# Side-chain swaps in an antibody against ribosomal protein uS8

The starting design was an antibody Fv set against the small ribosomal subunit protein uS8 of Bradyrhizobium sp., on a surface formed largely of loops. All structures and binding outcomes described here were predicted by computer, and none came from an assay.

Target sequence: MSTHDPISDLITRIRNAQMRSKSKVTTPGSKMRASVLEVLKSEGYIRGYATLEHPSGRSEIEIELKYFDGEPVIREIERVSKPGRRVYTSVKNLPRVNNGLGISVLSTPKGIMADHSARDANVGGEVLFTVF

Starting design: VH: QVQLVQSGAEVKKPGSSVKVSCKASGYTLDYFSTSWVRQAPGQGLEYLGIIKPLFGTINYNEKFKGRVTITADKSTSTAYMELSSLRSEDTAVYYCARVTFLPRLNEYGYDVWGQGTMVTVSS VL: DVVMTQSPLSLPVTLGQPASISCRSSQSLLDSDGDTQLYWFQQRPGQSPRRLIYEVSNRASGVPDRFSGSGSGTDFTLKISRVEAEDVGVYYCMQALQRPHTFGQGTKLEIK

The two are predicted to dock like this:
Amino acid sequence: MSTHDPISDLITRIRNAQMRSKSKVTTPGSKMRASVLEVLKSEGYIRGYATLEHPSGRSEIEIELKYFDGEPVIREIERVSKPGRRVYTSVKNLPRVNNGLGISVLSTPKGIMADHSARDANVGGEVLFTVF
Amino acid sequence: QVQLVQSGAEVKKPGSSVKVSCKASGYTLDYFSTSWVRQAPGQGLEYLGIIKPLFGTINYNEKFKGRVTITADKSTSTAYMELSSLRSEDTAVYYCARVTFLPRLNEYGYDVWGQGTMVTVSS
Amino acid sequence: DVVMTQSPLSLPVTLGQPASISCRSSQSLLDSDGDTQLYWFQQRPGQSPRRLIYEVSNRASGVPDRFSGSGSGTDFTLKISRVEAEDVGVYYCMQALQRPHTFGQGTKLEIK
Repeated sequence: MSTHDPISDLITRIRNAQMRSKSKVTTPGSKMRASVLEVLKSEGYIRGYATLEHPSGRSEIEIELKYFDGEPVIREIERVSKPGRRVYTSVKNLPRVNNGLGISVLSTPKGIMADHSARDANVGGEVLFTVF
Repeated sequence: QVQLVQSGAEVKKPGSSVKVSCKASGYTLDYFSTSWVRQAPGQGLEYLGIIKPLFGTINYNEKFKGRVTITADKSTSTAYMELSSLRSEDTAVYYCARVTFLPRLNEYGYDVWGQGTMVTVSS
Repeated sequence: DVVMTQSPLSLPVTLGQPASISCRSSQSLLDSDGDTQLYWFQQRPGQSPRRLIYEVSNRASGVPDRFSGSGSGTDFTLKISRVEAEDVGVYYCMQALQRPHTFGQGTKLEIK
């Protein structure tokens, strides 16, 4: 299992499911994945998600994908920081995604959040991925 | 500022064609959809079609039976609508409109409209 | 095609009084995302349409808070809490659930 980068796996699953116009997609459960998905939900890029714990103790997350006028709401979703090449930024140097029309999702000391939330909280962190 | 500016009014004979331009400024045409809507004098609004350059898709209202052609030119940031085989019933104001879906800004739908182009079809 | 039916088609209102416009769709406008694809536009005399409300109840930027939208399923309402002179014009509902996008017939709001 090539899961050295669970975030890259997650965004690939989302991208592939949206290319097939699927309403839902699953991913292995984890706190980090759930935190990322909460940002995507609160920012309006997915409809929602639900964690399912199986009797075995295995955790799974079902993601409800979002479409507008027959097209995916997520236009682009791209990994930035990778296990072999981490990308960190200060608040002042946070990049703008598509002139502010998209977001960066960061891991910060105060949690996983969108770039505009990181600015409001005056924290920098690791840039996980961008979405537009 | 985001703006759509359309070409000027036209007077056409029945059976001819008209091509209306819609120049976008203040945004990237590729990332948004452009819809065409018309309004006959004293009447309501009628959808003609939509072009979605990012996805490479175009949809036409079947009512127009292949008389409508919608295109976009990325290099000039301009969308076009051509209506062929004109009839007197095609006399209307023709609008272009941006159809947006921007989750970051919580903006959806027909958010920016051009000023309209009057097309008069008369013999 | 989804048929959009507005009532009334003509709405004379006294300044400062409330106004209410109804829109009914021939089928539910709820999409697979759980969002309802119902929009309201205002067209002042001699002008292009202007978006007022998106997805039933969300006011567009720059739209006064006296405008509100509500409804679900197939039945929707646009309300103006206190009509002002600048509100004169034609109001349209529109569905964007399916193509072709379709509009109601329009409601002409006039000051008595």

Binder residues carry H: or L: for the heavy or light chain, and target residues have no prefix. Numbering runs sequentially along each chain.

CDR-H3 supplied a hydrophobic centre: H:Phe101 lay against Phe68, Val73 and Arg75, H:Pro103 against Gly44, Tyr45 and Val73, and H:Leu102, H:Arg104 and H:Leu105 against Leu101. H:Tyr31 and H:Leu54 met Arg75, while H:Phe55 covered Glu71 and Pro72. H:Lys52, L:Arg99 and L:His101 converged on the acidic Asp69, and CDR-L1 reached Arg47 and Lys66. This design was the first current lead.

## Step 1: H:Tyr31→Lys, H:Leu102→Ala, L:His101→Lys

These swaps left predicted binding about unchanged and were not kept. In CDR-H1, H:Lys31 traded packing on Phe132 and a backbone hydrogen bond to Arg75 for a salt bridge with Glu76. In CDR-L3, L:Lys101 turned a hydrogen bond to Asp69 into a salt bridge, while H:Ala102 still touched Leu101. The new charge pairs may have offset the lost contacts.

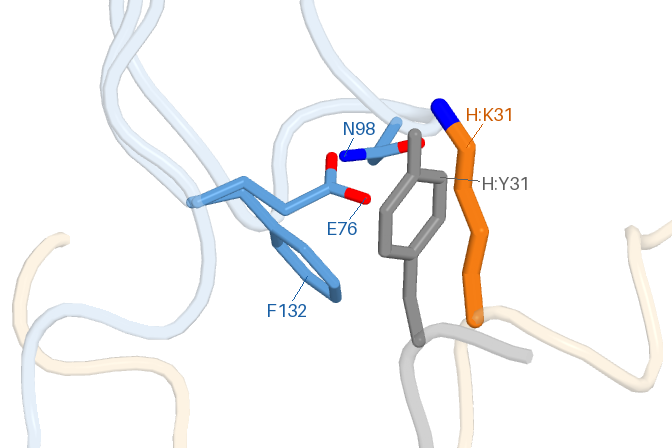
H:Tyr31→Lys, with the old binder laid onto the new pose, shows the old side chain in gray, the new in orange and target Glu76, Asn98 and Phe132 in blue. Here and below, any dashes link polar atoms that lie close in one sampled model; a bond that most other predictions lack is treated as absent in the text.

## Step 2: H:Phe55→Tyr, H:Phe101→Asp, H:Leu102→Lys

This combination was predicted to diminish binding. H:Asp101 kept Phe68 but lost Val73 and Arg75, H:Lys102 left Leu101 for Phe132, and H:Tyr55 shifted from Glu71 and Pro72 to Arg75. Charged side chains probably suited the hydrophobic centre poorly, since they shed water at a cost and neither found a salt bridge.

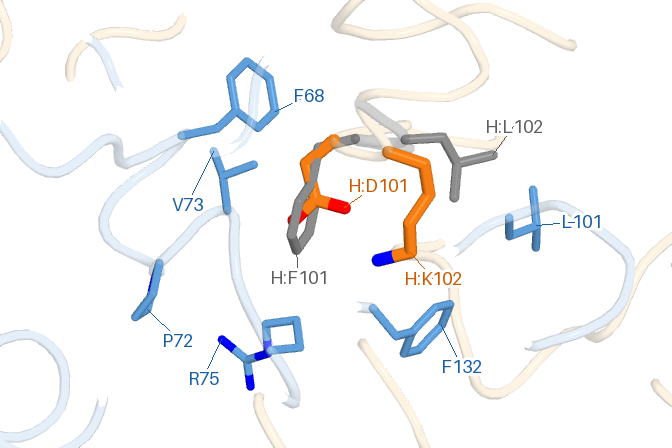
H:Phe101→Asp and H:Leu102→Lys are shown with Phe68, Val73, Arg75, Leu101 and Phe132.

## Step 3: H:Lys52→Asn, H:Leu102→Val, L:Arg99→Lys

A large boost in binding was predicted for these swaps, and the design became the current lead. In CDR-H2, H:Asn52 gave up lysine's salt bridge and hydrogen bond to Asp69 but stayed against Glu71, where H:Thr57 now packed too. H:Val102 and L:Lys99 preserved their predecessors' contacts. The contacts alone did not explain so large a gain, although less crowding of positive charge around Asp69 may have helped.

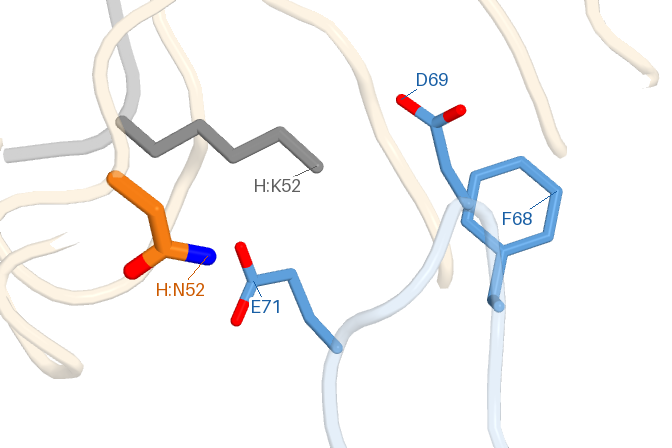
H:Lys52→Asn appears beside Phe68, Asp69 and Glu71.

## Step 4: H:Tyr31→Leu, H:Leu105→Tyr, L:Asp33→Tyr

Together, the swaps diminished predicted binding. H:Leu31 still touched Glu76 and Phe132 but lost the hydrogen bonds to Arg75 and Glu76. H:Tyr105 left Leu101 without finding a stable partner. L:Tyr33 gained packing and a hydrogen bond at Tyr67 but surrendered the salt bridge with Arg47, and the additions apparently fell short of the losses.

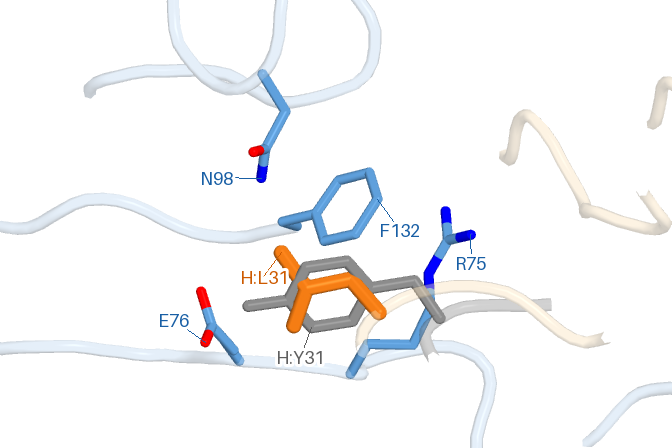
H:Tyr31→Leu is drawn with Arg75, Glu76 and Phe132.

## Step 5: H:Tyr31→His, H:Leu54→Gln, H:Phe55→Lys

These polar swaps were predicted to diminish binding sharply. H:His31 kept both hydrogen bonds but stopped packing on Arg75, H:Gln54 added a hydrogen bond to Arg75, and H:Lys55 retained only Pro72. H:Thr57 also lost Glu71. New hydrogen bonds, which must compete with water, seemed a poor substitute for broad nonpolar surfaces.

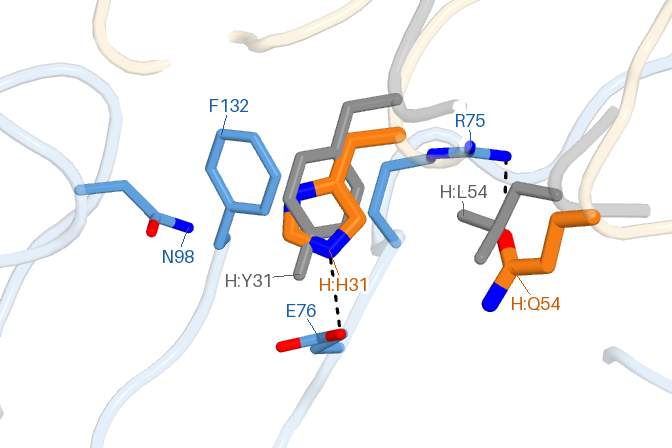
H:Tyr31→His and H:Leu54→Gln appear with Arg75, Glu76 and Phe132.

## Step 6: H:Phe101→Tyr, H:Pro103→Tyr

Predicted binding was greatly diminished by this CDR-H3 pair. H:Tyr101 reproduced the phenylalanine's contacts, whereas H:Tyr103 abandoned Tyr45 and Val73 for Glu43 and Lys66. Losing the compact proline, which also restrains the backbone, was the likelier cause, though neither swap was tested alone.

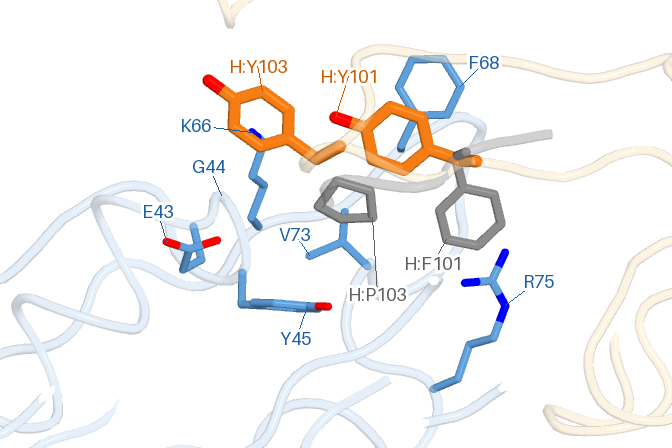
H:Phe101→Tyr and H:Pro103→Tyr are shown among Glu43, Tyr45, Lys66, Phe68 and Val73.

## Step 7: H:Ile50→Lys, H:Thr57→Tyr, H:Pro103→Asn

The prediction for this set was diminished binding. In CDR-H2, H:Lys50 formed salt bridges with Asp69 and Glu71 where isoleucine had only grazed Asp69. H:Tyr57 reached Ser21 and Pro72 but lost threonine's hydrogen bond to Glu71. H:Asn103 hydrogen-bonded to the Gly44 backbone and lost Val73, again suggesting that proline's fit was hard to replace.

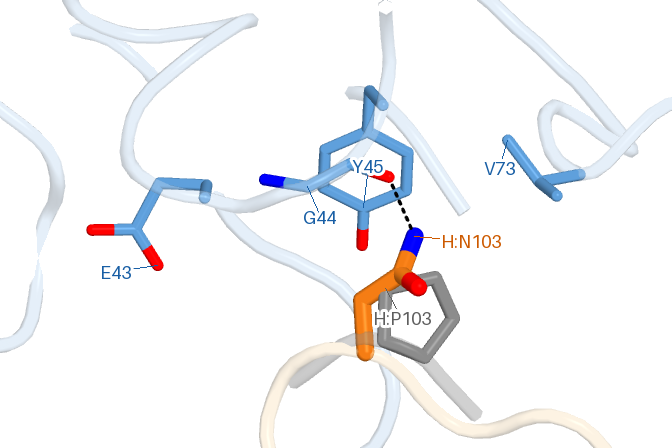
H:Pro103→Asn is drawn beside Gly44, Tyr45 and Val73.

## Step 8: H:Tyr31→Phe, L:Ala96→Leu, L:Lys99→Arg

These swaps were predicted to boost binding and were carried into the current lead. H:Phe31 kept the ring packing and backbone hydrogen bond, losing only the hydrogen bond to Glu76. In CDR-L3, L:Leu96 reached Phe68, whereas alanine had merely brushed Asp69. The restored L:Arg99 paired with Glu71 as well as Asp69, as its broad guanidinium group allows. Any of the three could have contributed.

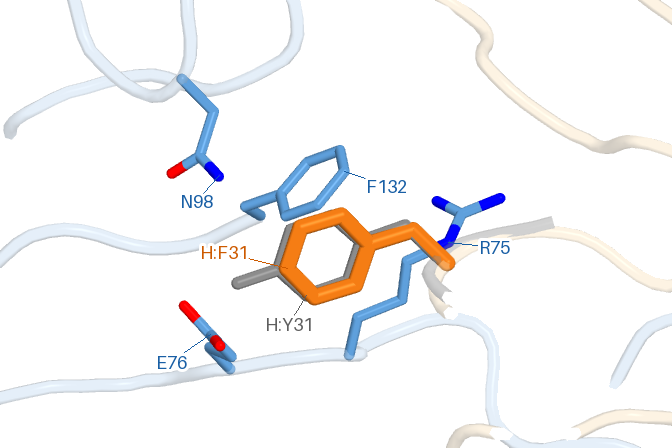
H:Tyr31→Phe appears with Arg75, Glu76 and Phe132.

## Step 9: H:Leu54→Trp, L:Ser32→Tyr

This pair gave a slight predicted boost and became the current lead. Where leucine had touched only Arg75, H:Trp54 also covered Glu76 and Phe132 and hydrogen-bonded to the Arg75 backbone. H:Phe31 shifted its packing from Arg75 and Glu76 to Asn98 and Leu101. In CDR-L1, L:Tyr32 kept the backbone bond to Arg47, adding packing there and on Ser23, plus a hydrogen bond to the Ser23 backbone. The larger rings plausibly helped by covering more surface.

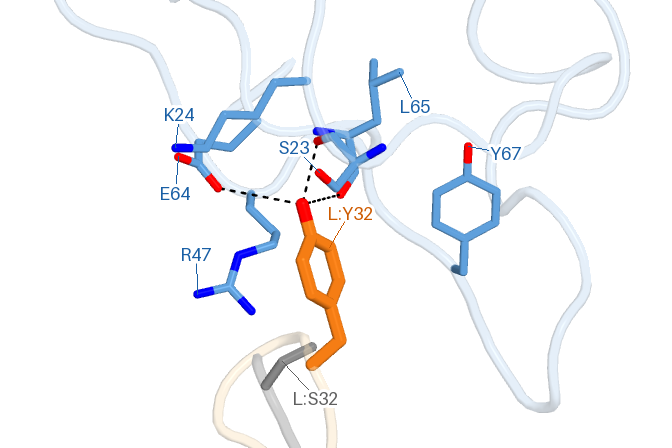
L:Ser32→Tyr is shown near Ser23, Arg47 and Tyr67.

## Step 10: H:Asn52→Lys, H:Pro53→Leu, H:Trp54→Phe

Binding was predicted to diminish with these CDR-H2 swaps. H:Lys52 recovered its salt bridge with Asp69, and H:Leu53, like the proline, made no lasting contact. H:Phe54, smaller than tryptophan and without a ring NH, lost Phe132 and the bond to the Arg75 backbone. That loss, the returning charge or an altered loop shape could have been responsible.

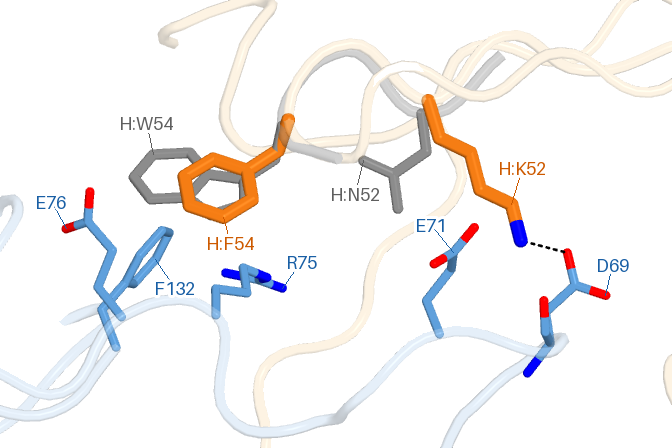
H:Trp54→Phe and H:Asn52→Lys appear with Asp69, Glu71, Arg75 and Phe132.

## Step 11: H:Phe55→Ile, L:His101→Ser

The two smaller residues strongly diminished predicted binding. H:Ile55 touched only Pro72, where phenylalanine had also spanned Glu71 and Arg75. L:Ser101 scarcely reached Asp69 and lost histidine's hydrogen bond. Both apparently lacked the reach this target loop required.

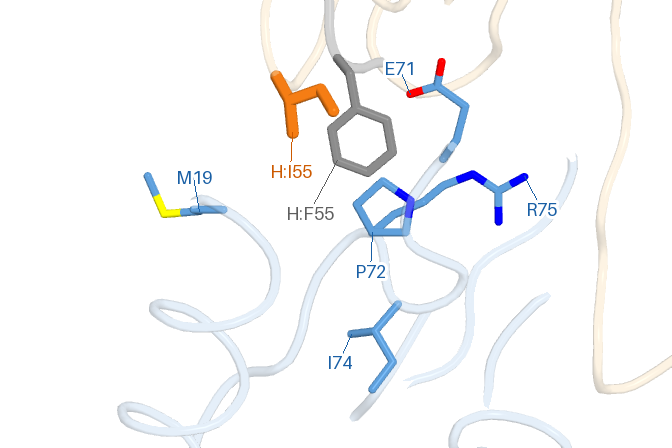
H:Phe55→Ile is drawn with Glu71, Pro72 and Arg75.

## Step 12: H:Phe31→Met, H:Phe55→Gln, H:Leu105→Val

This trio was predicted to diminish binding. H:Met31 moved from Asn98 and Leu101 to Arg75 and Glu76, while H:Trp54 lost Glu76, Phe132 and its hydrogen bond, perhaps through competition for space. H:Gln55 held only Pro72, and the shorter H:Val105 fell away from Leu101.

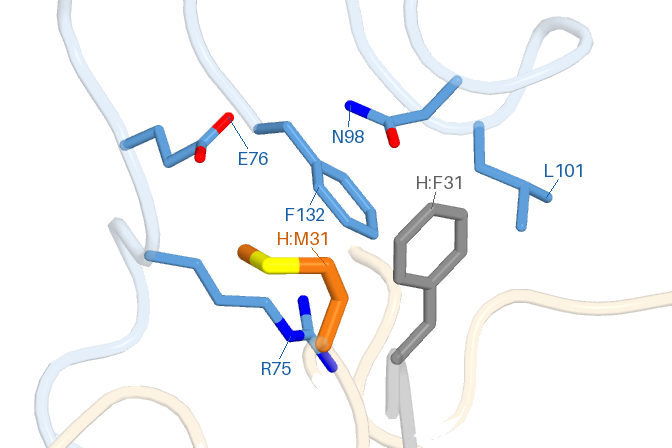
H:Phe31→Met appears among Arg75, Glu76, Asn98, Leu101 and Phe132.

## Step 13: H:Trp54→His, H:Val102→Glu, L:Gln37→Met

Greatly diminished binding was predicted for these swaps. H:His54 preserved the bond to the Arg75 backbone but missed Phe132. H:Glu102 exchanged packing on Leu101 for a salt bridge with Arg75, and neighbouring H:Phe101 lost its backbone bond to that arginine. Closer contact between L:Met37 and Phe68 apparently could not compensate. As in step 2, a charged residue at H:102 left Leu101.

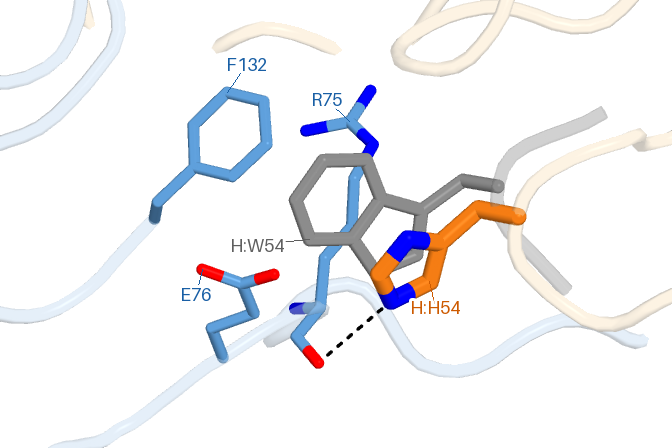
H:Trp54→His is shown with Arg75, Glu76 and Phe132.

## Step 14: H:Phe31→Lys, H:Asn52→Lys, H:Trp54→Phe

With these swaps, predicted binding diminished. H:Lys31 and H:Lys52 gained salt bridges with Glu76 and Asp69, respectively. However, H:Lys31 lost Asn98, Leu101 and the backbone bond to Arg75, and H:Phe54 again lost Phe132 and its hydrogen bond. The swaps shared with step 10 were the natural suspects, particularly as step 1 had tolerated H:Lys31.

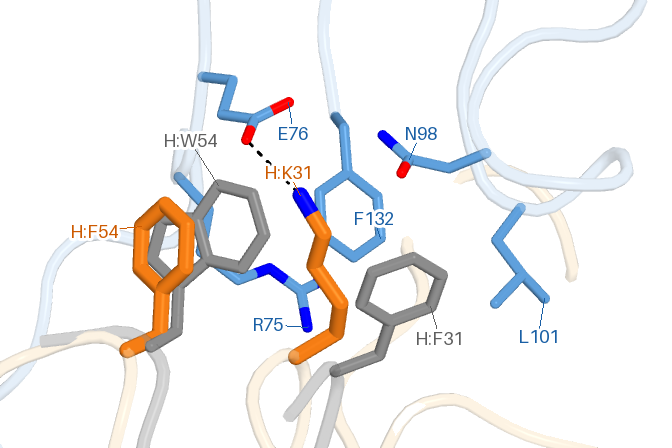
H:Phe31→Lys and H:Trp54→Phe are drawn with Arg75, Glu76, Leu101 and Phe132.

## Step 15: H:Val102→Leu, L:Arg99→Lys

These conservative swaps made little difference to predicted binding, so the current lead stayed. H:Leu102 rested on Leu101 as valine had, and L:Lys99 kept its bonds to Asp69 while losing Glu71. This tolerance hinted that H:Lys52→Asn had mattered most in step 3, although opposing effects could have cancelled here.

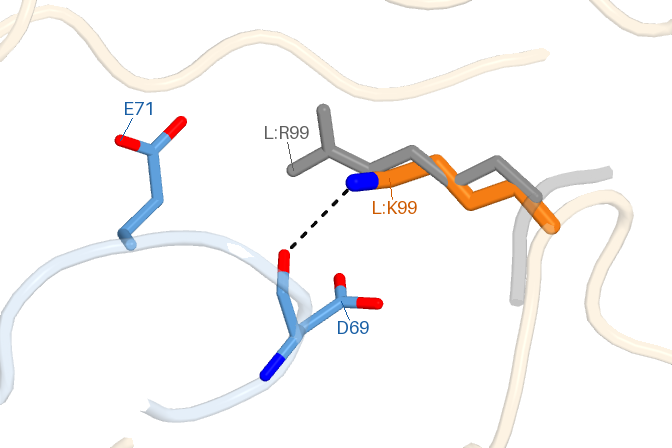
L:Arg99→Lys appears beside Asp69 and Glu71.

## Step 16: H:Thr57→Ser, H:Thr100→Leu

Predicted binding held roughly steady with this pair, which was not adopted. H:Ser57 kept the hydrogen bond to Glu71 without threonine's packing, suggesting that the methyl group was dispensable. In CDR-H3, H:Leu100 only skimmed Phe68, just as threonine had.

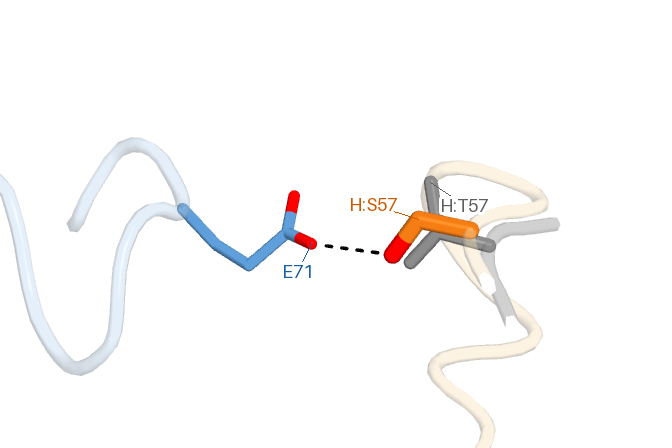
H:Thr57→Ser is shown with Glu71.

## Step 17: H:Val102→Leu, H:Pro103→Arg, H:Gly109→Met

These CDR-H3 swaps were predicted to diminish binding severely. H:Leu102 added Arg75 and Phe132, H:Met109 pressed on Phe68, and H:Arg103 gained hydrogen bonds and a salt bridge with Glu43. Yet H:Arg103 lost Val73, and H:Phe101 lost Phe68 and its backbone bond to Arg75. Replacing proline and glycine may have distorted the loop, outweighing the new contacts.

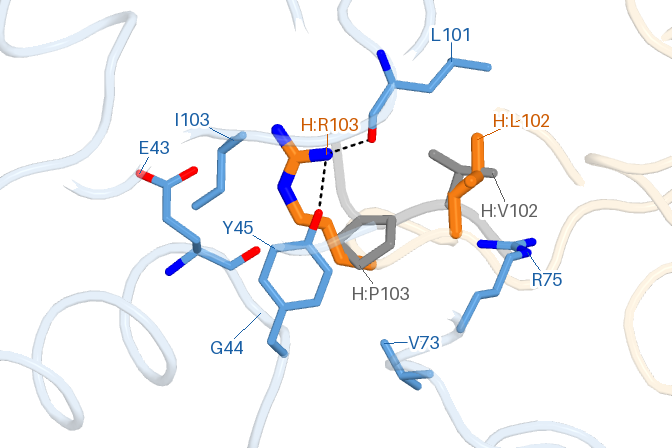
H:Pro103→Arg and H:Val102→Leu appear among Glu43, Tyr45, Val73, Arg75 and Leu101.

## Step 18: H:Thr57→Asn, H:Arg104→Asn, L:Arg99→Asp

This set greatly diminished predicted binding. The complex could not be modelled reliably, so the new contacts were unknown. Previously, H:Thr57 had bonded to Glu71, H:Arg104 had engaged Glu43, Leu101, Ile103 and His116, and L:Arg99 had paired with Asp69 and Glu71. Removing both arginines and facing an acidic loop with aspartate plausibly replaced attraction with repulsion.

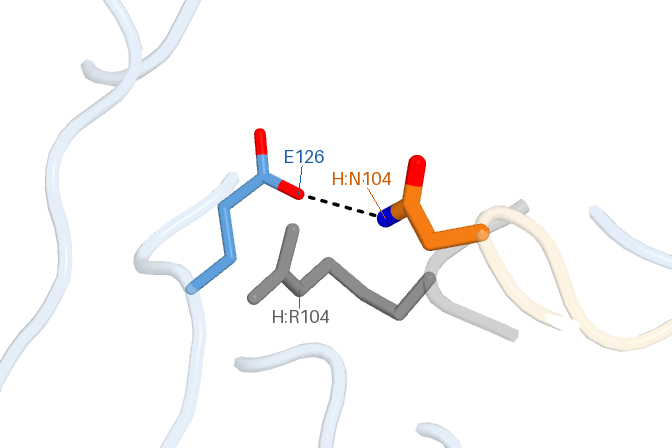
H:Arg104→Asn is drawn with Glu126, the old binder laid onto the new pose.

## The final design

The best design was that of step 9, with a confidently modelled interface and a large predicted boost in binding over the start. It carried H:Tyr31→Phe, H:Lys52→Asn, H:Leu54→Trp, H:Leu102→Val, L:Ser32→Tyr and L:Ala96→Leu.

Final sequence: VH: QVQLVQSGAEVKKPGSSVKVSCKASGYTLDFFSTSWVRQAPGQGLEYLGIINPWFGTINYNEKFKGRVTITADKSTSTAYMELSSLRSEDTAVYYCARVTFVPRLNEYGYDVWGQGTMVTVSS VL: DVVMTQSPLSLPVTLGQPASISCRSSQSLLDYDGDTQLYWFQQRPGQSPRRLIYEVSNRASGVPDRFSGSGSGTDFTLKISRVEAEDVGVYYCMQLLQRPHTFGQGTKLEIK

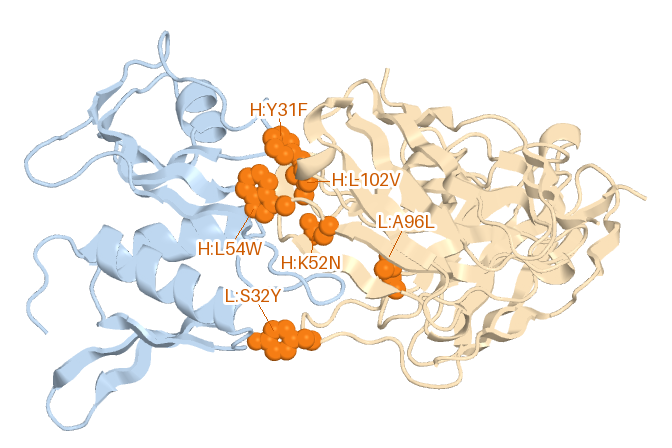
The whole final complex shows the target in pale blue, the binder in pale orange and the side chains that differ from the start as orange spheres.

## What this target wants from a binder

Because swaps came in groups, preferences at single positions remained inferences. The predictions favored a nonpolar CDR-H3 centre, with H:Phe101 on Phe68, compact H:Pro103 against Gly44, Tyr45 and Val73, and aliphatic H:Val102 and H:Leu105 on Leu101. Around it they favored aromatic rings: H:Phe31 and H:Trp54 near Arg75 and Phe132, H:Phe55 across Glu71 and Pro72, and L:Tyr32 at Ser23 and Arg47.

At Asp69 and Glu71, they favored a positive residue at L:99, neutral hydrogen-bond partners at H:57 and L:101, and asparagine over lysine at H:52. H:Arg104 and L:Asp33 supplied complementary charges for Glu43 and Arg47.

The predictions argued against replacing H:Pro103 or H:Phe55, shrinking H:Trp54, putting charge at H:101 or H:102, and reversing the charge at L:99. Extra salt bridges bought at the expense of existing packing brought no predicted boost in binding.